# Side-chain swaps in a minibinder against an NlpC/P60 protein

The target, an NlpC/P60 family protein from Trebonia kvetii (possibly one domain of it): MRRNWLANAALATAAISVPLGTMAGTAHAATTSGQQKTAALTASKIHKLTHKKPYVGRHRRQTFDQVAAHLAKTLVGDPYSYGGTSPGGFDCSGLTQYVYRHTGHGKRIPRTAEDQFLDFKRVSHRHAKPGDLVFFHETSDPNSYVYHVGVYEGGHNMVAATTYGEGVQFQSYTWAGDTVTFGSITQ

The starting binder, 67 residues long: MSEALKKLMLEFLAERFGDIPADDDYLRSIAKHELFMFLVNEQGYEAEEAVDATTEALEYLKEEEEQ

Computed backbone of the complex, before any changes:
Amino acid sequence: MRRNWLANAALATAAISVPLGTMAGTAHAATTSGQQKTAALTASKIHKLTHKKPYVGRHRRQTFDQVAAHLAKTLVGDPYSYGGTSPGGFDCSGLTQYVYRHTGHGKRIPRTAEDQFLDFKRVSHRHAKPGDLVFFHETSDPNSYVYHVGVYEGGHNMVAATTYGEGVQFQSYTWAGDTVTFGSITQ
Amino acid sequence: MSEALKKLMLEFLAERFGDIPADDDYLRSIAKHELFMFLVNEQGYEAEEAVDATTEALEYLKEEEEQ
């Protein structure tokens, strides 16, 4: 009952692309002063909001990794969805992909956990930084297939999209008995 | 969290997303994430502070909807 993921229900949303065969284009020529006035007011408000600095909090230069680690934490509580790559449904490598794409100017990383592992430079646990990736391997060989990935949060912590019903979680002490590696793309 | 930061965040959410239903987990996630990026990348807030602030802002909107 709680798992109908096998049906690929996400594909049914493609039918939502309703053809806009209405000739509402004729209405476009009727750009009214009201619409223009409303749009200008909205743009002005947005411009002022984006240029305001009403809070005088401490400003620091932040690395890509620091922002990525904290961005991942904002996604805790999001549901798990096999094949998911956006808020409202993530799988493990979809979460890491989203975090990296939306941190700073963005970095594109491969879709799958295995390909992310192959693309990232391996670093030791001692040198891994929050925002790096942590990879879980199928066997005791640290070069074996990667079945799971999370965003490293320091110490023995990560944020990961783990299973249906659990979703995106901040986890600790989950590494005992696993073969894990750490990867950095910023080195 | 200061009243100025709260006002800034609520104005951003209202202008960018309009109404955000308390039961729309997808829209709430997008809104929280976009607000976080706005605070850090455009307003210069510390990321750690922005995590806490964005969580509070979305909770406030959820509580307001209960009226």

The site centred on a target helix bearing Val67, His70, Leu71 and Thr74, with Tyr98 and His102 nearby and loops on either side. The binder met it mainly with its second helix, the following loop and the start of its third helix.

Structures and binding effects alike were computed, not measured. Each step tested one or two binder swaps against the parent sequence, the best design up to that point.

## Glu46→Gly

Glu46→Gly weakened the modelled interaction. The binder's loop glutamate had rested against target Arg60, and without it the model found no reliable pose. Glycine removes a negative charge and loosens the backbone, either of which may have hurt.

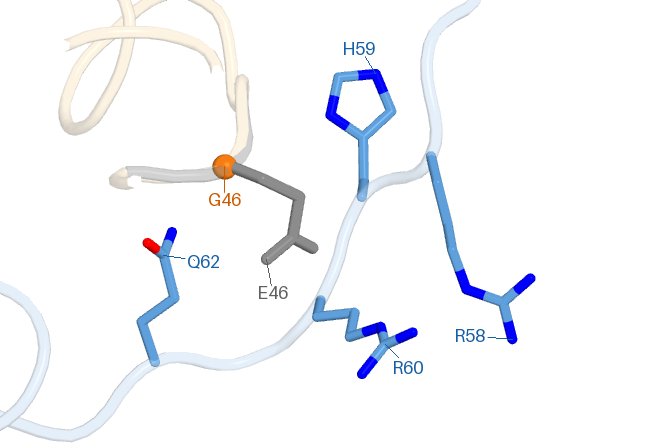
Glu46→Gly on the parent's pose near target Arg60 and Gln62, with the old side chain gray, the new one orange and target residues blue. The close-ups each come from a single predicted structure, whose polar contacts are dashed; a bond that most other predictions lack is treated as absent in the text.

## Phe36→Leu and Glu49→Met

With Phe36→Leu and Glu49→Met, the design ranked lower. Phe36, on the second helix, had covered target Val67, His70, Leu71 and Thr74, while Glu49, on the third, had no lasting contact. The variant's placement was uncertain. Leucine may be too small for that patch, though neither swap was tested alone.

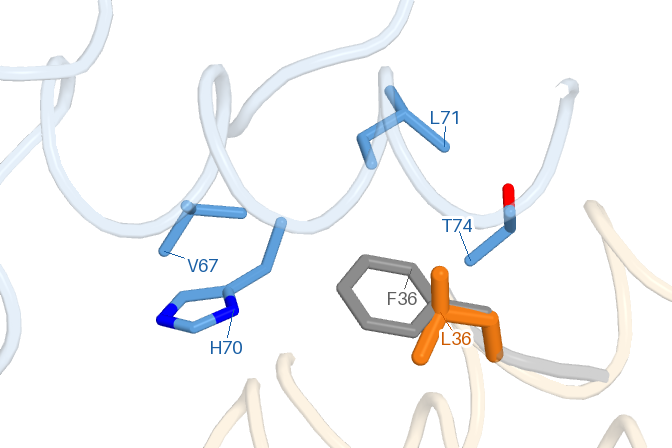
Phe36→Leu on the parent's pose, beside target Val67, His70, Leu71 and Thr74.

## Tyr26→Val and Glu46→Ser

The predicted effect of Tyr26→Val with Glu46→Ser was negative, and no convincing pose emerged. Tyr26, on the second helix, had lain against target Pro87 and Gly88, a surface suited to a flat ring. Valine has less reach and serine lacks the charge that sat near target Arg60, so either could be responsible.

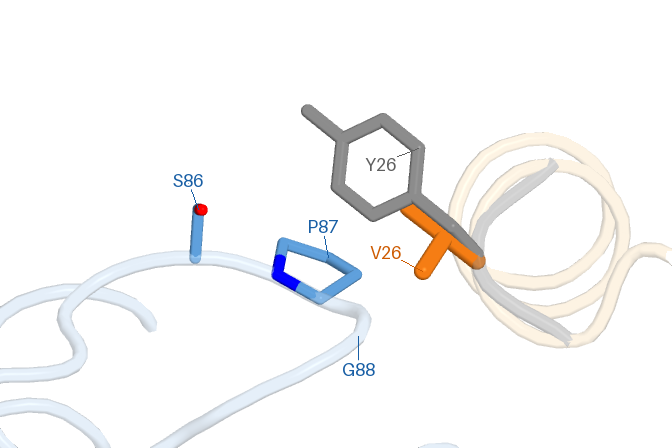
Tyr26→Val on the parent's pose, beside target Ser86, Pro87 and Gly88.

## Val51→Phe

Val51→Phe made the modelled interaction much stronger. From the third helix, valine had reached only target His70, whereas phenylalanine also packed against Lys73 and Thr74. The ring probably helped by covering the nonpolar parts of all three side chains.

The binder shifted, giving up contacts from its Leu8, Ser29 and Lys32 to target Pro54, Asp78 and Thr74, respectively. This variant became the parent sequence.

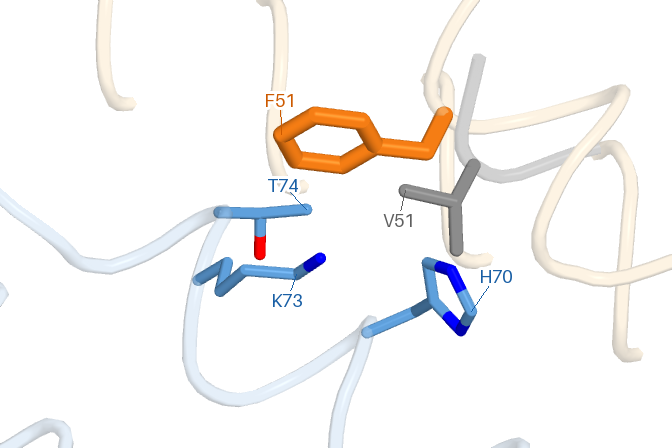
Val51→Phe beside target His70, Lys73 and Thr74.

## Asp19→Tyr and Phe36→Ile

Asp19→Tyr plus Phe36→Ile left the design far less likely to bind, by the model, and without a dependable pose. Asp19, in a loop, had no regular partner, but Phe36 had packed against target His70, Leu71 and Thr74. Isoleucine is smaller and less comfortable in a helix, making it the likelier culprit.

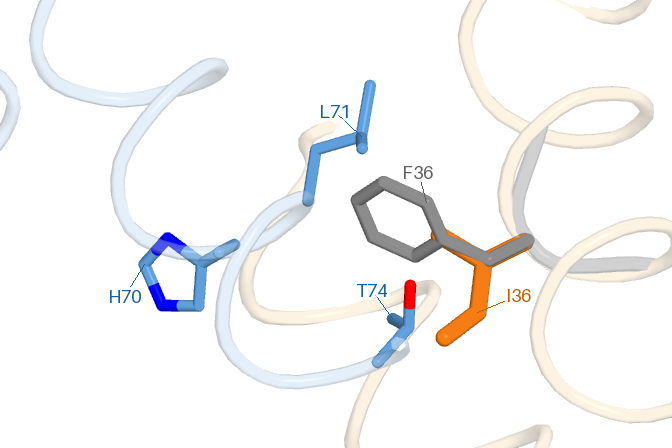
Phe36→Ile on the parent's pose, beside target His70, Leu71 and Thr74.

## Lys32→Arg and Ala47→Ser

Lys32→Arg with Ala47→Ser left the ranking about the same. In a shifted pose, arginine on the second helix reached target Thr74, which lysine no longer held. At the start of the third helix, serine kept alanine's backbone hydrogen bond to target Gln62 and its packing on Val67 and His70, adding hydrogen bonds to Gln62 and His70. Such bonds may only repay the cost of displacing water. Neither swap was kept.

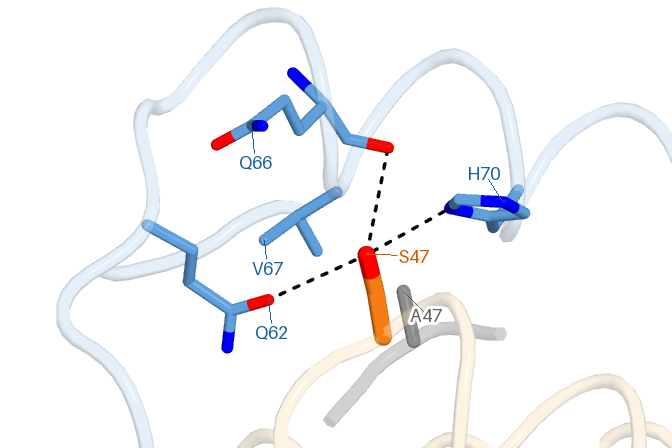
Ala47→Ser among target Gln62, Gln66, Val67 and His70.

## Tyr45→Gln and Glu48→Phe

Together, Tyr45→Gln and Glu48→Phe were predicted to destabilize the complex. The pose moved, but glutamine in the loop retained tyrosine's packing on target Tyr55 and its backbone bond to Gln62. On the third helix, phenylalanine only grazed target His70, where glutamate had packed. Looser contact there or the loss of tyrosine's broad ring could explain the decline.

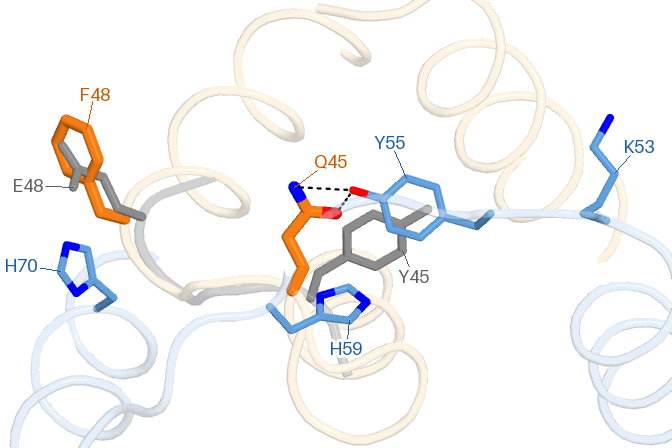
Tyr45→Gln and Glu48→Phe with target Lys53, Tyr55, His59 and His70.

## His33→Ile and Glu46→Pro

The design ranked far lower with His33→Ile and Glu46→Pro, and the model could not place it with confidence. His33, on the second helix, had packed among target Leu71, Thr74, Leu75 and Tyr98, hydrogen-bonding to Thr74 and Tyr98. Isoleucine's side chain cannot make those bonds. Glu46 had only brushed target His59 and Gln62, but proline could have distorted its loop.

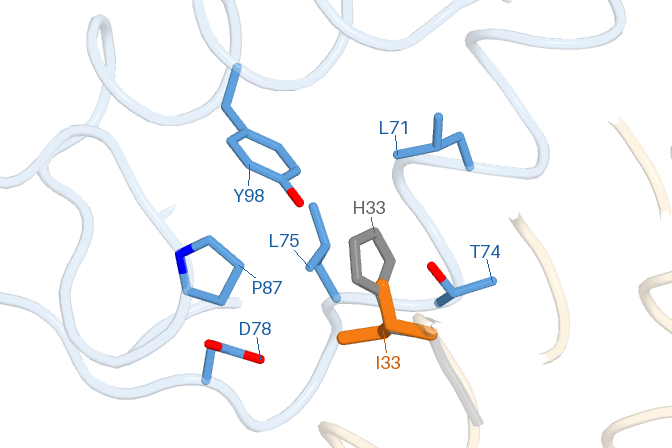
His33→Ile on the parent's pose, near target Leu71, Thr74, Leu75 and Tyr98.

## Phe17→Ile

Phe17→Ile had essentially no predicted effect. The first-helix ring had packed on target Trp5 and Leu6, while isoleucine found no steady partner in the shifted pose. That contact with the target's N-terminal stretch apparently mattered little. The parent sequence stayed.

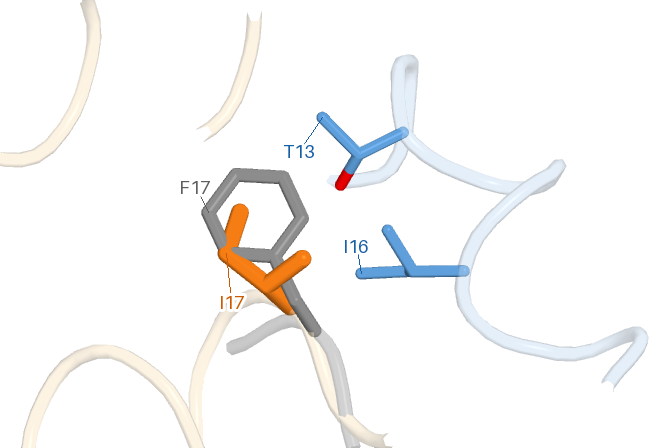
Phe17→Ile near target Thr13 and Ile16, with the old binder laid onto the new pose.

## Glu15→Thr and Phe36→Ile

Combining Glu15→Thr with Phe36→Ile greatly weakened the modelled interaction and left the pose unresolved. Glu15, on the first helix, had packed against target Thr42 and Lys45, forming a salt bridge with the lysine that threonine cannot make. Phe36 again lost its ring beside target His70, Leu71 and Thr74. All three variants lacking that ring ranked lower, which suggests it matters, although each carried a second swap.

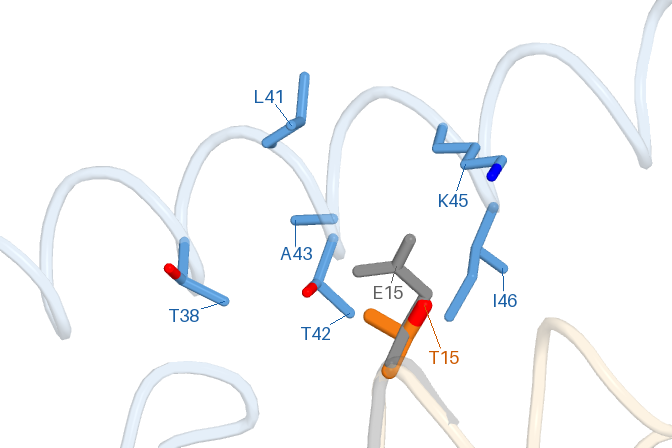
Glu15→Thr on the parent's pose, near target Thr42, Lys45 and Ile46.

## Arg16→Glu and Lys32→Arg

Arg16→Glu and Lys32→Arg had a positive predicted effect, and the binder adopted a different pose. On the first helix, Arg16 had skimmed target Trp5, Thr13, Leu20 and Thr42, whereas glutamate lightly touched Lys45. Arg32 packed on target Thr74, where lysine had no stable contact.

An acid may suit the neighbourhood of Lys45, and the arginine had brought no net gain when paired with Ser47. Still, neither swap was isolated, so the credit stays with the pair. Both entered the parent sequence.

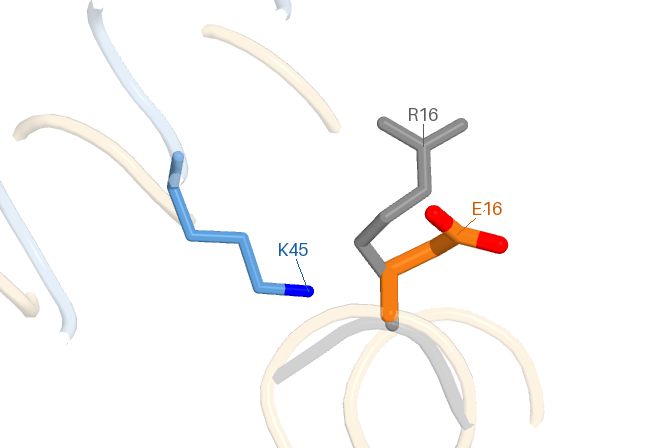
Arg16→Glu near target Lys45, with the old binder laid onto the new pose.

## Phe51→Glu

Phe51→Glu made the design far less likely to bind, by the model. The ring had spanned target His70, Lys73 and Thr74, and glutamate yielded no trustworthy pose despite the chance of pairing with the lysine. As with the valine comparison, this patch seemed to reward broad nonpolar coverage.

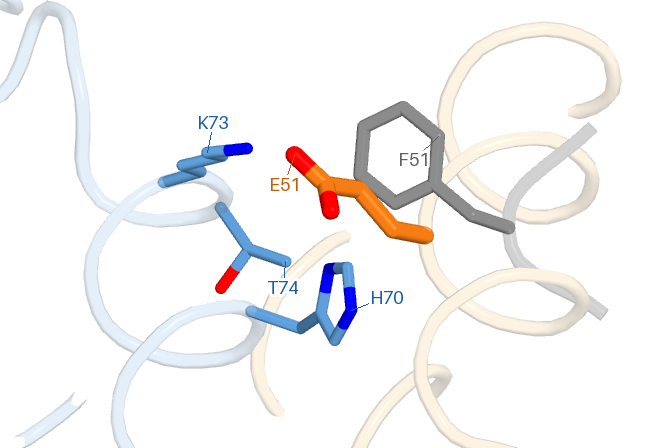
Phe51→Glu beside target His70, Lys73 and Thr74.

## Val40→Thr and Glu42→Ile

Val40→Thr with Glu42→Ile, both on the second helix, was predicted to destabilize the complex severely. Valine had packed on target Val67, which threonine scarcely reached, and isoleucine lost glutamate's contact with target Tyr55. The pose shifted, bringing binder Tyr26 against target Gly88. A hydroxyl in place of a methyl probably suits Val67 poorly, but the two swaps' effects could not be separated.

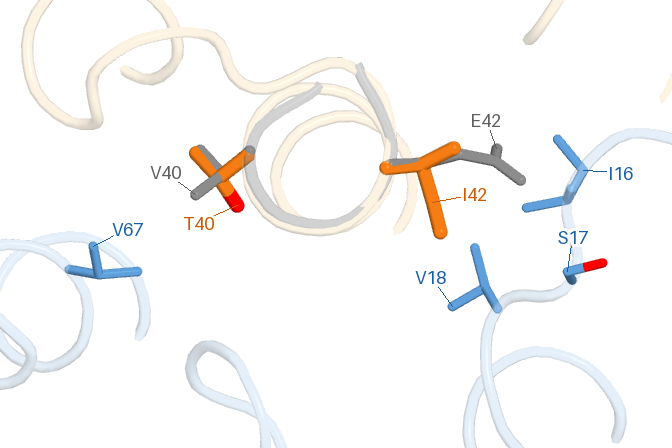
Val40→Thr and Glu42→Ile with target Ile16, Ser17, Val18 and Val67, the old binder laid onto the new pose.

## Ile30→Leu and Glu46→Asp

The modelled interaction grew stronger with Ile30→Leu and Glu46→Asp. On the second helix, isoleucine had packed against target Ile46, while leucine just brushed Pro87. Aspartate, like glutamate, made only glancing contact with target Gln62. As the pose shifted, binder Glu48 regained its packing on target His70.

These contacts do not clearly explain the gain. Leucine may favor the helix, and aspartate kept the charge that glycine, serine and proline had removed. Both swaps were carried forward.

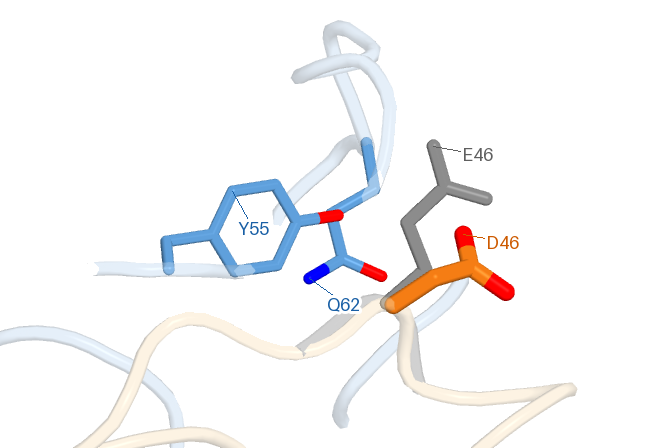
Glu46→Asp near target Tyr55 and Gln62, with the old binder laid onto the new pose.

## Lys7→Glu

Lys7→Glu left the predicted binding practically unchanged. The first-helix lysine had hardly touched target Ile46, and glutamate made no consistent contact after the pose shifted. The position was probably too peripheral for its charge to count, and the swap was not kept.

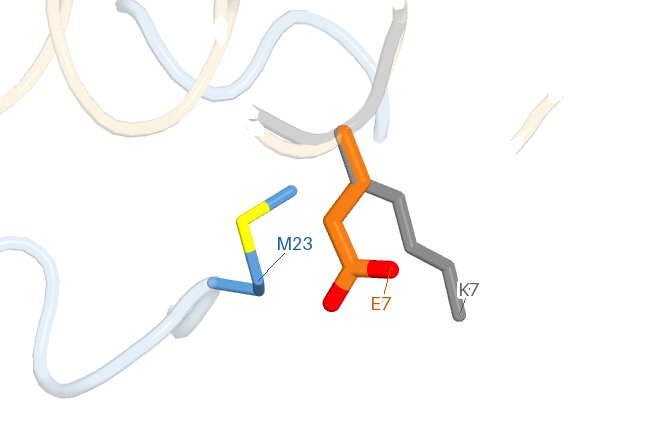
Lys7→Glu near target Met23, with the old binder laid onto the new pose.

## Leu27→Glu and His33→Lys

With Leu27→Glu and His33→Lys, the predicted effect was strongly negative. Position 27, on the second helix, had no steady target contact either way. His33 had packed on target Leu71, Leu75 and Tyr98 and hydrogen-bonded to Thr74 and Tyr98. Lysine instead lay along Thr74, Leu75 and Pro87 and formed a salt bridge with Asp78.

In the shifted pose, binder Tyr26 lost its bond to the backbone of target Gly88, and binder Arg32 left Thr74. The salt bridge apparently could not replace histidine's fit, though Glu27 may also have disturbed the binder's fold.

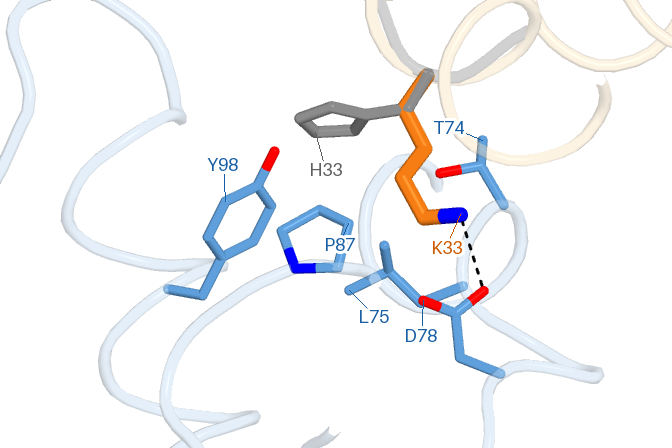
His33→Lys among target Thr74, Leu75, Asp78, Pro87 and Tyr98, with the old binder laid onto the new pose.

## The final design

The best design carried Arg16→Glu, Ile30→Leu, Lys32→Arg, Glu46→Asp and Val51→Phe. It ranked far higher than the start, with a confidently predicted interface.

Its sequence: MSEALKKLMLEFLAEEFGDIPADDDYLRSLARHELFMFLVNEQGYDAEEAFDATTEALEYLKEEEEQ

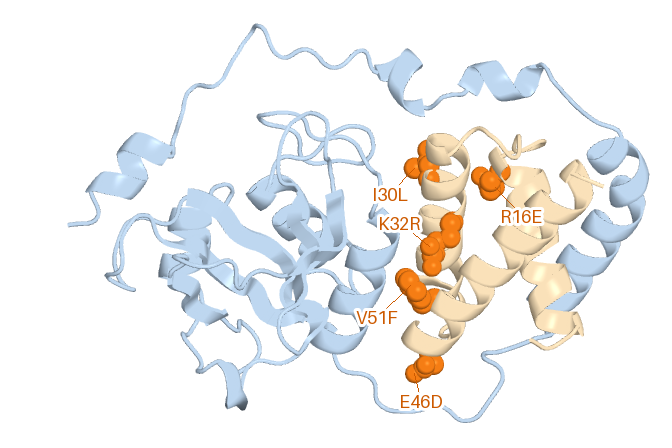
The final complex, with the target pale blue, the binder pale orange and side chains that differ from the start as orange spheres.

## What this target wants

The predictions favor aromatic rings against the target's central helix. The clearest evidence came from binder Phe51, over target His70, Lys73 and Thr74, where valine and glutamate both ranked far lower. Paired swaps also supported Phe36 against target His70, Leu71 and Thr74, and His33 as a compact ring hydrogen-bonding to target Thr74 and Tyr98.

Around that core, the model favors keeping nonpolar Val40 on target Val67, Tyr26 against target Pro79 and Gly88, and Tyr45 against target Tyr55 and Val56. Binder residues 45 and 47 held target Gln62 through their backbones, and the better designs had an acid between them at 46. Met37 on target Leu71 and His102, and Asn41 bonded to the backbone of target His102 and Gly104, also contributed contacts but were never varied.

The predictions argue against shrinking the core rings, making the Val40 contact polar, putting glycine or proline at binder position 46, or trading a snug, hydrogen-bonded ring for a salt bridge.